Target, the chloramphenicol acetyltransferase of Methylophaga: MLSLGDYLVKYKARQKNVRISSPKGIDHDCWLQLEEFSRLGDVIVDQSSPVTEKLRIGAYSYIRSYSKLLGIAEIGRYCSIGRNVTLGLPPRNHPVDWVSTSTQFSRQYTHQLAPTVIGHDVWVGNNAVVMAGLTIGHGAIIGCDAVVTKDVLPYEIVAGNPARSIRFRFDKAIIEQLLASKWWDYDKHELEKLDFQDIIHFTQNIWKLNQKAQFSLIEIKGKRVSFG
Binder at the start, a three-helix minibinder of 82 residues: SQLEKDIEEFAEWVYKNASEMEKNGTDKVHLPGDSDDDEDDEEDREDYRSMVNLVLSEVGKTYEEILEELRRGILEEDRRNQ

Predicted complex (target, then binder):
């Protein structure tokens, strides 16, 4: 059940077109920066393992309910994160090279975890797991139920457990043009003038655009919203 | 403080919706901010409706009663988290 403070967070966020279904899953120590039109379902956000200073989520990205964002530094714009997804699952929480893996004998065990970074235009299928410390490249696709144990290249499709490359979405030349264009930085109304179904015409005409996106940004810190 | 100002603004929104719901004989809540009236908006509308009705069940329908309840709940929570 949401507290009145949680409802105030929802209320304030929605004033800048940021939708948060259940703010209670966001730890009080979290610092989030959310661009306009981002959406969080009923999700868990934890910035303590690994410790991350803040989490930035780009415009028009959504994270569906029952997902967990663990030590995530960034999720770009236009991402589609499915239900029951775990981003940033810590590997090797127990010592595999000691006599026992039990925490009863491993209180001195430490391990380094790096933050996880999710690029722009990433699609993560339901129930997928992305291990901590990885970079998921722009335009990547992670299949349903995949367990991702290595970085994913831009526009690469991976699936399975452990996840393996299926293919790239486009030829290398097209991928290079999309990456160079940084199309996710243009104003959305300008982007809507282009035909997203026709990759050849898109790459030929993206250079004609000149207006950059100017999304509003909110911050959530200590379960309080401020407008930046 | 900005938190107290936010609570007052939120109380005004709650009061407005409670008044419109009673006046128009409807339980439809006007969402804060811009609205797409999509499927996600309908879920959010139900959540806010439930919260408005819960607040009204605890106190009366005057702005001052609503404001006092929101202040009590939110400021108390804020103090515990400092």
């Amino acid at each position: 059940m949401l507290s009145l403070g949680d409802y105030l967070v929802k209320y304030k966020a929605r004033q800048k077109n940021v939708r948060i279904s259940s703010p209670k899953g966001i730890d009080h120590d979290c610092w989030l920066q959310l661009e306009e039109f981002s959406r969080l379902g009923d999700v868990i956000v934890d910035q303590s393992s690994p410790v991350t200073e803040k989490l930035r989520i780009g415009a028009y990205s959504y994270i569906r309910s029952y997902s967990k964002l663990l030590g995530i530094a960034e999720i770009g714009r236009y991402c589609s994160i499915g239900r029951n997804v775990t981003l940033g699952l810590p590997p090797r929480n127990h010592p595999v090279d000691w006599v026992s893996t039990s925490t009863q004998f491993s209180r001195q065990y430490t391990h380094q975890l790096a933050p996880t970074v999710i690029g722009h235009d990433v699609w993560v299928g339901n129930n997928a797991v992305v291990m901590a410390g990885l970079t998921i490249g722009h335009g990547a696709i992670i299949g349903c139920d995949a367990v991702v144990t290595k970085d994913v290249l831009p526009y690469e499709i991976v699936a399975g457990n452990p996840a393996r490359s299926i293919r790239f979405r486009f030829d290398k030349a097209i991928i290079e043009q999309l990456l160079a264009s940084k199309w996710w930085d243009y104003d959305k109304h300008e982007l809507e003038k282009l035909d997203f179904q026709d990759i050849i015409h898109f790459t030929q005409n993206i250079w004609k655009l000149n207006q950059k996106a100017q999304f509003s940004l909110i911050e959530i810190k200590g379960k309080r919203v401020s407008f930046g | 403080s900005q938190l107290e100002k936010d609570i007052e603004e939120f109380a005004e929104w709650v009061y407005k919706n409670a008044s419109e719901m009673e006046k128009n004989g409807t339980d439809k809540v006007h969402l804060p901010g811009d609205s797409d009236d999509d499927e996600d908006d309908e879920e959010d509308r139900e959540d806010y409706r439930s919260m408005v009705n819960l607040v009204l069940s605890e106190v009366g329908k005057t702005y001052e009663e609503i404001l006092e309840e929101l202040r009590r709940g939110i400021l108390e929570e804020d103090r515990r988290n400092q």

Nothing here has been measured in a lab: the structures are computed, and each effect is called from how favorably a structure prediction model judges the interface.

Could you kindly advise me whether leucine 31 to isoleucine, together with glutamate 69 to histidine, weakens or strengthens the grip of this binder on the target? Neither: the predicted grip is essentially unchanged, and the starting design stays the parent. Residue 31 lies in the loop between the binder's first two helices, where isoleucine covers the target's Arg14 just as leucine did. Residue 69, on helix 3, goes from grazing the target's Leu4 to resting against it. Around them the binder's acids trade partners: Asp44 gains a salt bridge to Arg19, while Asp38 and Asp40 lose theirs to Arg39, and Asp41 loses its own to Arg14. Perhaps these gains and losses roughly cancel.

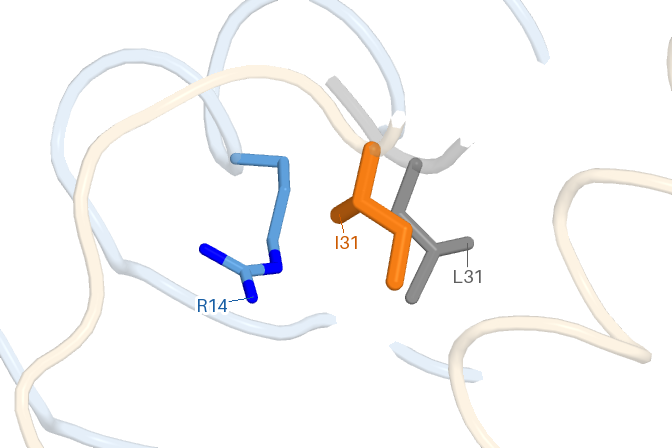
Leucine 31 to isoleucine beside the target's Arg14, with the old side chain in gray, the new one in orange and the target in blue. Here and below, any dashes link polar atoms that lie close in one sampled model; only those that persist from model to model count as bonds in the text.

Is isoleucine 74 to glutamine likely to strengthen binding? No, it probably weakens it, and by a large margin, so the parent stands. In the parent, Ile74 on helix 3 nestles against the target's Leu4 and Leu8, two greasy side chains on a helix near the start of the target. With glutamine, the model no longer settles on a way of docking, so there are no new contacts to read. The likely reason is polarity: glutamine is a poor match for two leucines.

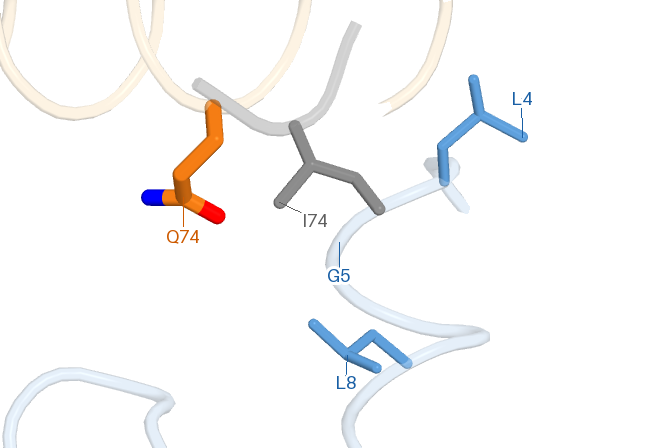
Isoleucine 74 to glutamine, laid onto the earlier design's pose, near the target's Leu4, Gly5 and Leu8.

Does changing glutamate 9 to phenylalanine and tyrosine 48 to histidine cost us anything in binding to the target? Yes, much of the predicted binding is lost, and the parent is kept. Glu9, on helix 1, does three jobs in the parent: it lies against the target's Tyr11, forms a salt bridge with Lys12 and hydrogen-bonds to Gln15. Tyr48, on helix 2, covers Tyr7 and Lys10, and its side chain hydrogen-bonds to the backbone of Lys10 and Tyr11. Again the variant has no docking the model trusts. Phenylalanine cannot form Glu9's salt bridge, which may be part of the trouble, but the two edits came together and the blame can't be divided.

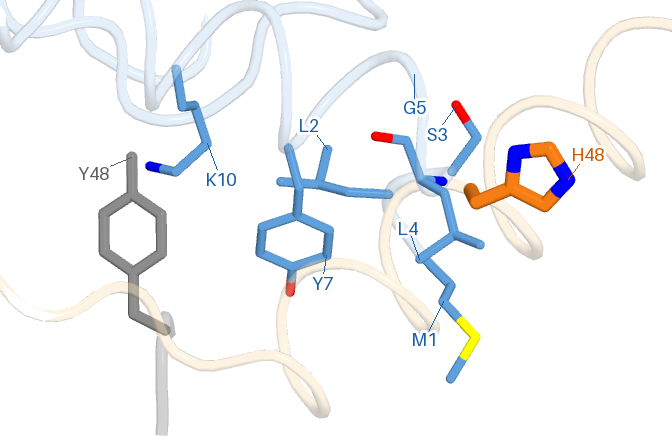
Tyrosine 48 to histidine, laid onto the earlier design's pose, near the target's Tyr7, Lys10 and neighboring residues.

What does aspartate 36 to glutamine, paired with glycine 73 to serine, do to the strength of the complex? It strengthens it, by prediction, and both edits pass into the new parent. In the loop, Asp36 had a salt bridge with the target's Arg39; Gln36 keeps hold of the same arginine through a hydrogen bond. On helix 3, Gly73 only grazed Leu4, whereas Ser73 sits against it, and neighboring Ile74 now also touches Gly5. The added contact around Leu4 may help, though the pair was never separated.

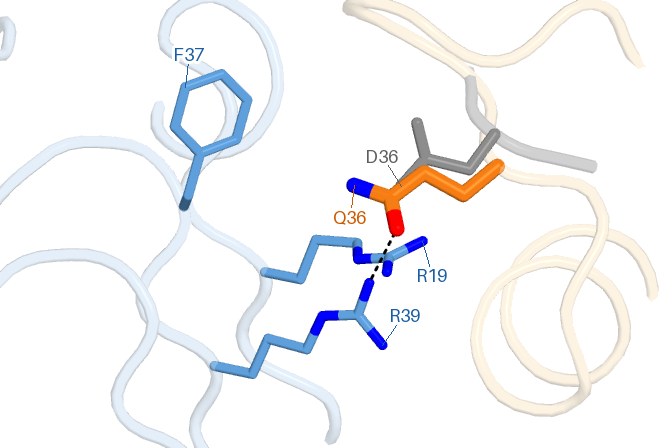
Aspartate 36 to glutamine, near the target's Arg19, Phe37 and Arg39.

Could you kindly advise me whether isoleucine 74 to methionine weakens or strengthens the grip of this binder on the target? It weakens it, according to the model, though less drastically than glutamine did, and the parent remains. Methionine is nonpolar too, so polarity can't be the whole story. In the parent, Ile74 touches the target's Leu4, Gly5 and Leu8; Met74 keeps only Gly5. The backbone hydrogen bond from the binder's Asn81 to His28 goes as well. It seems that being greasy is not enough here, and that the shape of the side chain matters too.

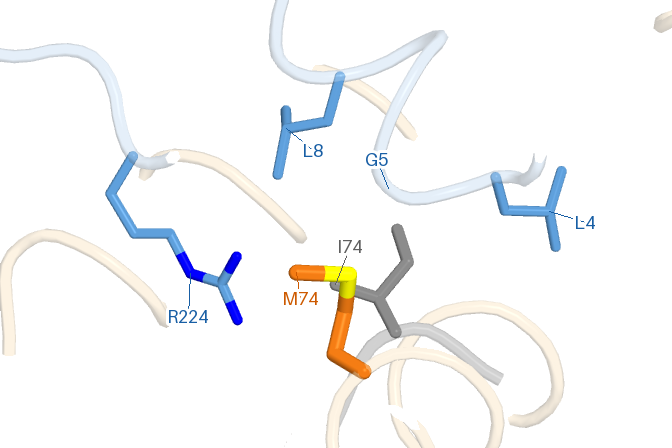
Isoleucine 74 to methionine, near the target's Leu4, Gly5, Leu8 and Arg224.

Is the double edit of leucine 3 to alanine and glycine 33 to alanine likely to strengthen binding? No, it probably weakens it, and neither edit is kept. Leu3, at the start of helix 1, lies along the target's Arg224; the shorter alanine scarcely reaches it. In the loop, Ala33 actually gains, with a backbone hydrogen bond to Arg14 and contact with Gln15. Yet Glu9 lets go of Tyr11 and Gln15, and Leu31 leaves Arg14. The lost cover over Arg224 is a plausible cause, but not an isolated one.

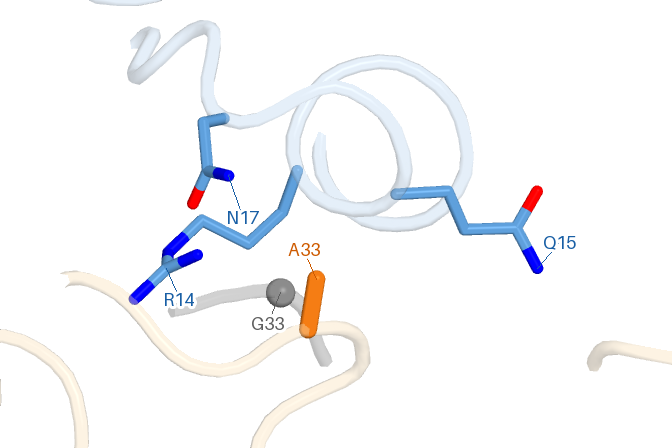
Glycine 33 to alanine, near the target's Arg14, Gln15 and Asn17.

Does leucine 54 to serine cost us anything in binding to the target? No, it gains predicted binding, and this single edit makes the new parent. The puzzle is that residue 54, on helix 2, has no steady contact with the target either before or after. The only recorded change at the interface is a loss, the backbone hydrogen bond from Asn81 to His28. The contacts simply don't explain this gain.

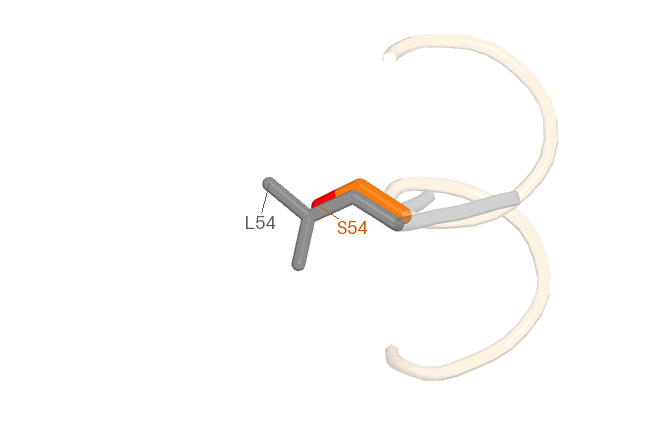
Leucine 54 to serine on helix 2 of the binder, with no target residue close enough to be drawn.

What do aspartate 41 to serine and serine 73 to alanine do to the strength of the complex? Nothing notable, the model suggests, so the parent is unchanged. That may surprise you, because Asp41 on helix 2 forms salt bridges with the target's Arg14 and Arg19, and uncharged serine merely brushes both. Gln36 also loses its hydrogen bond to Arg39. One possible cushion is Asp44, which still bridges Arg14. At position 73, alanine rests on Leu4 much as serine did.

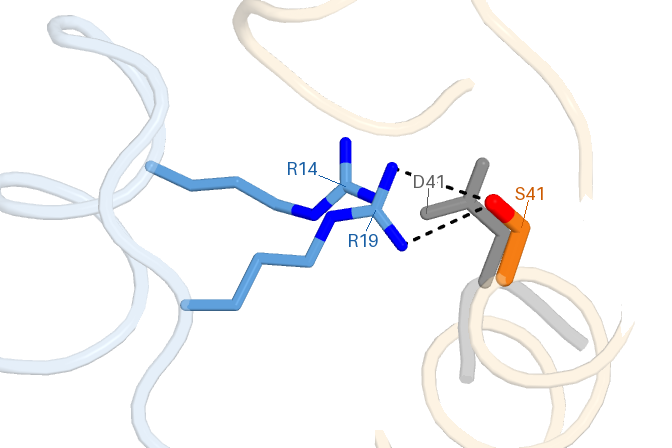
Aspartate 41 to serine, near the target's Arg14 and Arg19.

Could you kindly advise me whether leucine 3 to phenylalanine, along with asparagine 81 to serine, weakens or strengthens the grip of this binder on the target? Neither; the predicted grip is about the same, and the parent carries on. Phe3 keeps the contact with Arg224 and adds the target's Leu8, as a larger nonpolar side chain might. Ser81, near the end of helix 3, stays against His28. Elsewhere Glu77 picks up a salt bridge to Lys223, while the binder's Asp6 gives up its contact with Leu8. Extra contacts, then, need not mean a better prediction.

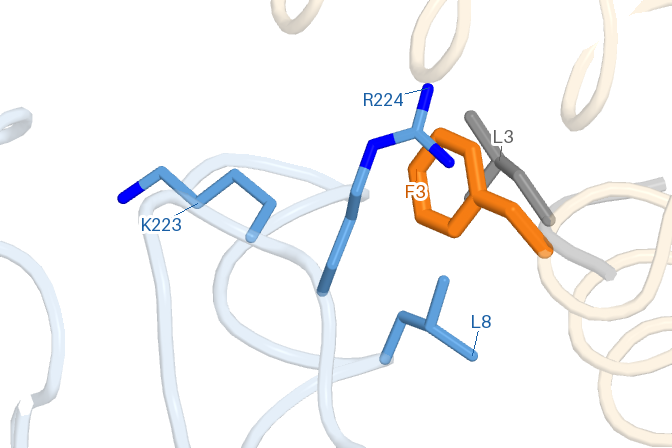
Leucine 3 to phenylalanine, near the target's Leu8, Lys223 and Arg224.

Is a variant with isoleucine 7 to valine and serine 73 to aspartate likely to strengthen binding? No, it probably weakens it severely, and the parent holds its place. Residue 7, on helix 1, grazes the target's Leu8 with either side chain. Asp73 still touches Leu4, as serine did, but it now sets a negative charge beside a nonpolar leucine, which may be what hurts. Glu77 also loses its hydrogen bond to the backbone of Gly5. With two edits at once, this remains a suspicion.

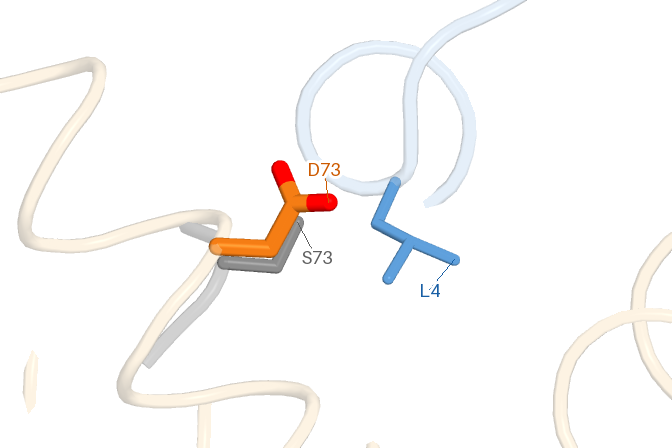
Serine 73 to aspartate, near the target's Leu4.

Does replacing histidine 30 with lysine and glycine 33 with asparagine cost us anything in binding to the target? No, it gains predicted binding, and both edits join the parent. Lys30 has no steady contact, and neither did His30. Residue 33 is busier: glycine merely skimmed Arg14, Gln15 and Asn17, whereas the side chain of Asn33 hydrogen-bonds to the backbone of Arg14 and Gln15 and to Asn17, and its own backbone bonds to Arg19. Asp34 loses its hydrogen bonds to Arg14 and Asn17 in exchange. Asparagine's polar side chain offers bonds that glycine can't, a likely source of the gain, though histidine 30 to lysine came along with it.

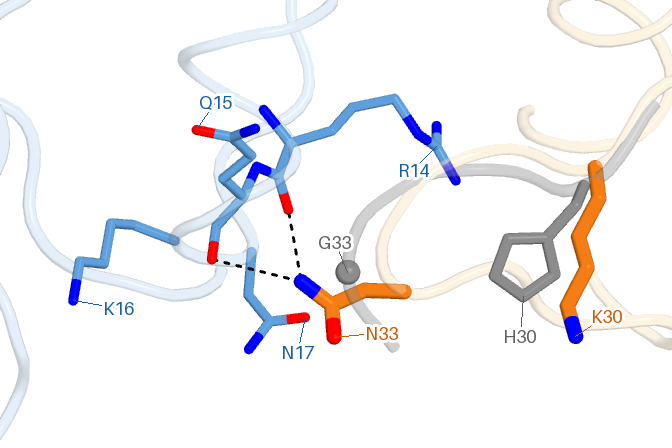
Glycine 33 to asparagine and histidine 30 to lysine, near the target's Arg14, Gln15, Lys16 and Asn17.

What do glutamate 43 to aspartate and asparagine 81 to leucine do to the strength of the complex? Nothing notable is predicted, and the parent stays. Residue 43, on helix 2, has no steady contact with either acid. Leu81 keeps to His28 and adds Lys223, yet the extra touch brings no visible benefit. Perhaps a nonpolar side chain gains little beside a charged lysine.

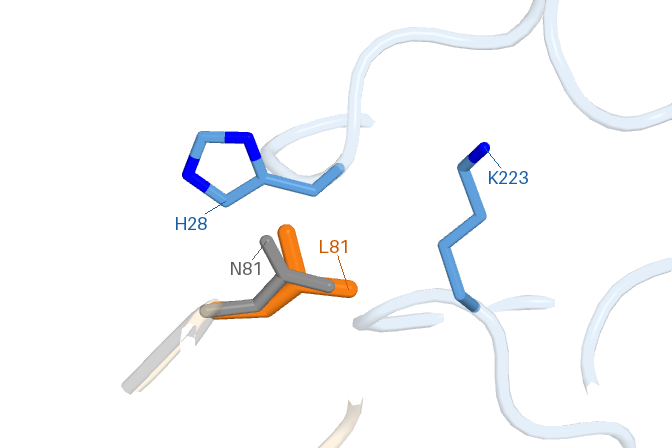
Asparagine 81 to leucine, near the target's His28 and Lys223.

Could you kindly advise me whether glutamate 9 to phenylalanine, this time with aspartate 44 to glutamate, weakens or strengthens the grip of this binder on the target? It weakens it greatly, the model predicts, and the parent survives. Phe9 only skims Tyr11, and the salt bridge to Lys12 and the hydrogen bond to Gln15 are gone. On helix 2, Glu44 keeps its salt bridge with Lys10 but drops the one with Arg14. Losing the negative charge opposite Lys12 is a reasonable suspect, though the edit at 44 may share the blame.

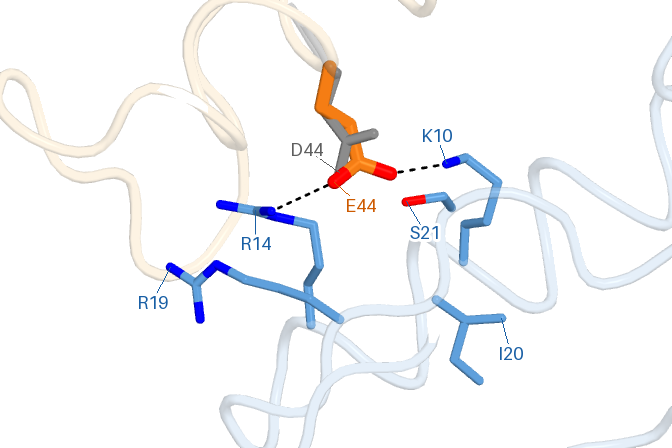
Aspartate 44 to glutamate, near the target's Lys10, Arg14, Arg19 and neighboring residues.

Is isoleucine 74 to leucine, combined with glutamate 77 to histidine, likely to strengthen binding? No, it probably weakens it, so the parent is retained. Leu74 still touches the target's Leu4 and Leu8 but leaves Gly5. His77, one helical turn on, gives up the hydrogen bond to Ser3 and merely brushes Arg224. It also removes a negative charge that sat close to the target's own Asp6, which by itself might have been welcome. Asn33 and Ser73 lose contacts too, and no single edit can be blamed.

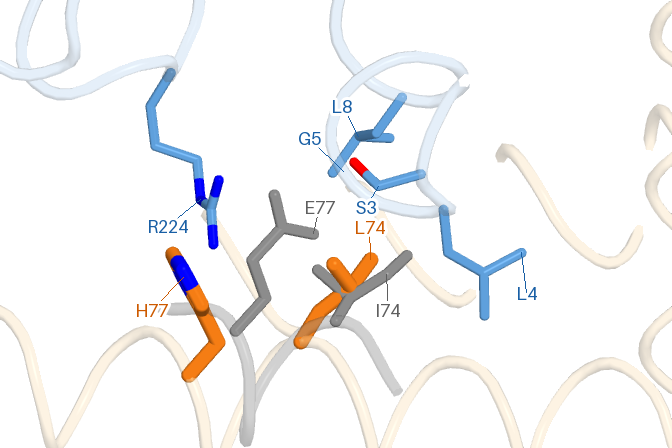
Isoleucine 74 to leucine and glutamate 77 to histidine, near the target's Ser3, Leu4, Gly5, Leu8 and Arg224.

Does putting lysine at both positions 69 and 74, in place of glutamate and isoleucine, cost us anything in binding to the target? Yes, a great deal of predicted binding is lost, and the parent is untouched. Lys69 does settle against Leu4, but Lys74 abandons Leu4, Gly5 and Leu8 and ends up only grazing Lys223. A charged side chain suits that greasy patch badly, which probably matters most, although the edit at 69 was not tested apart.

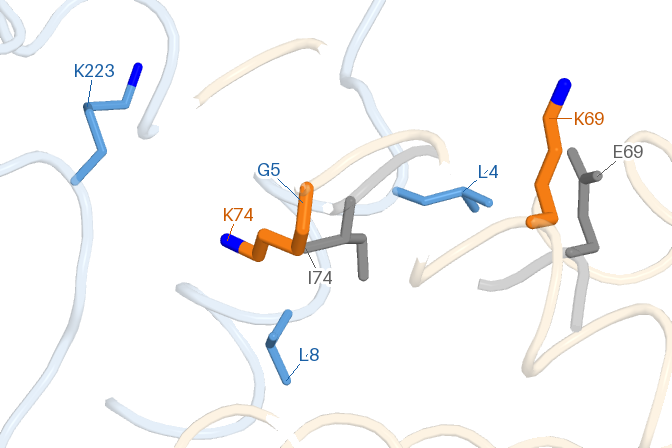
Isoleucine 74 to lysine and glutamate 69 to lysine, near the target's Leu4, Gly5, Leu8 and Lys223.

What do glutamate 12 to arginine and glutamate 58 to phenylalanine do to the strength of the complex? Nothing notable, by prediction, and the parent remains. Arg12, on helix 1, has no steady contact, like the glutamate before it. Phe58, on helix 2, newly reaches Leu4. The whole docking shifts, however: Asp41 and Glu43 gain bonds to Arg64 and Ser65, while Asn33 loses some of its own and Asp38 loses Arg39. The balance comes out level.

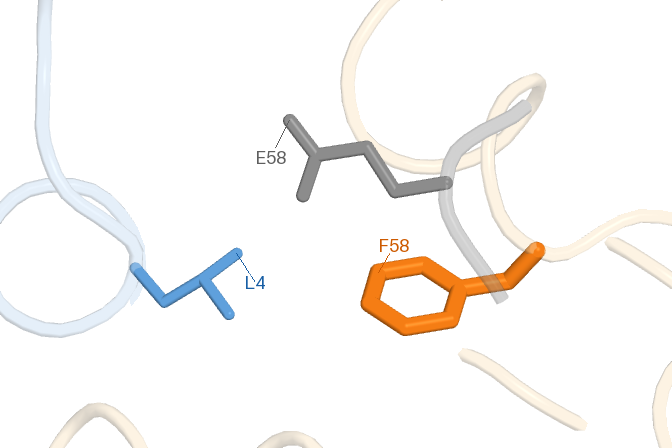
Glutamate 58 to phenylalanine, with the old binder laid onto the new pose, near the target's Leu4.

Could you kindly advise me whether glutamate 43 to aspartate, now with leucine 56 to lysine, weakens or strengthens the grip of this binder on the target? Neither; the predicted grip is essentially unchanged, and the parent is kept. Both residues are on helix 2, and neither has a steady contact with the target before or after, which fits the flat result.

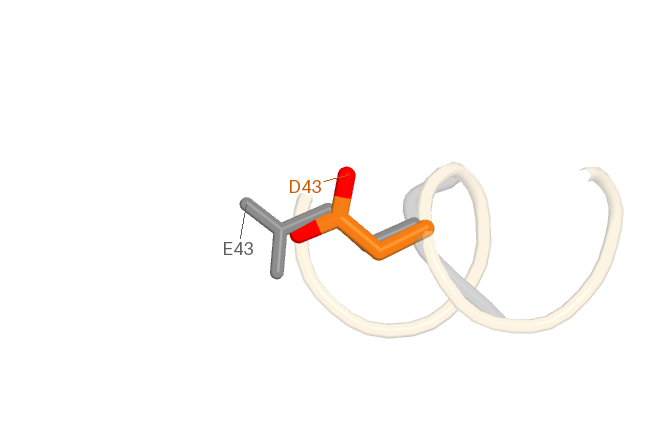
Glutamate 43 to aspartate on helix 2 of the binder, with no target residue close enough to be drawn.

Which design, then, is the overall best? It is the parent as it now stands, with glutamine 36, serine 73, serine 54, lysine 30 and asparagine 33. It is predicted to bind far more strongly than the start, through an interface the model is confident about.

Overall best design: SQLEKDIEEFAEWVYKNASEMEKNGTDKVKLPNDSQDDEDDEEDREDYRSMVNSVLSEVGKTYEEILEELRRSILEEDRRNQ

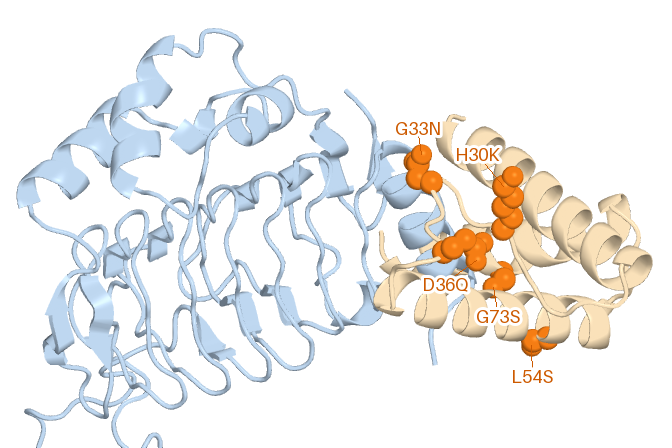
The whole final complex, with the target in pale blue, the binder in pale orange and the side chains that differ from the start as orange spheres.

So what does this target want from a binder? Above all, the predictions favor isoleucine at position 74, against the target's Leu4, Gly5 and Leu8. Glutamine and methionine each do worse there alone, and leucine and lysine do worse in company. Beside it, position 73 accepts a small side chain, serine or alanine, and aspartate is best avoided.

The target's Lys10, Lys12, Arg14, Arg19 and Arg39 call for acids. Keep Glu9, since both variants with phenylalanine there fall far behind, though each carried a second edit. Not every acid is essential: serine at 41 and glutamine at 36 are tolerated in the pairs tried. In the loop, asparagine at 33 looks favorable for its hydrogen bonds. At position 3, a sizeable nonpolar side chain, leucine or phenylalanine, looks safer than alanine over Arg224.

Position 81 is forgiving, and position 43 has little influence. And leucine 54 to serine leaves us with a caution: a residue that never steadily touches the target can still shift the prediction, for reasons the contacts don't show.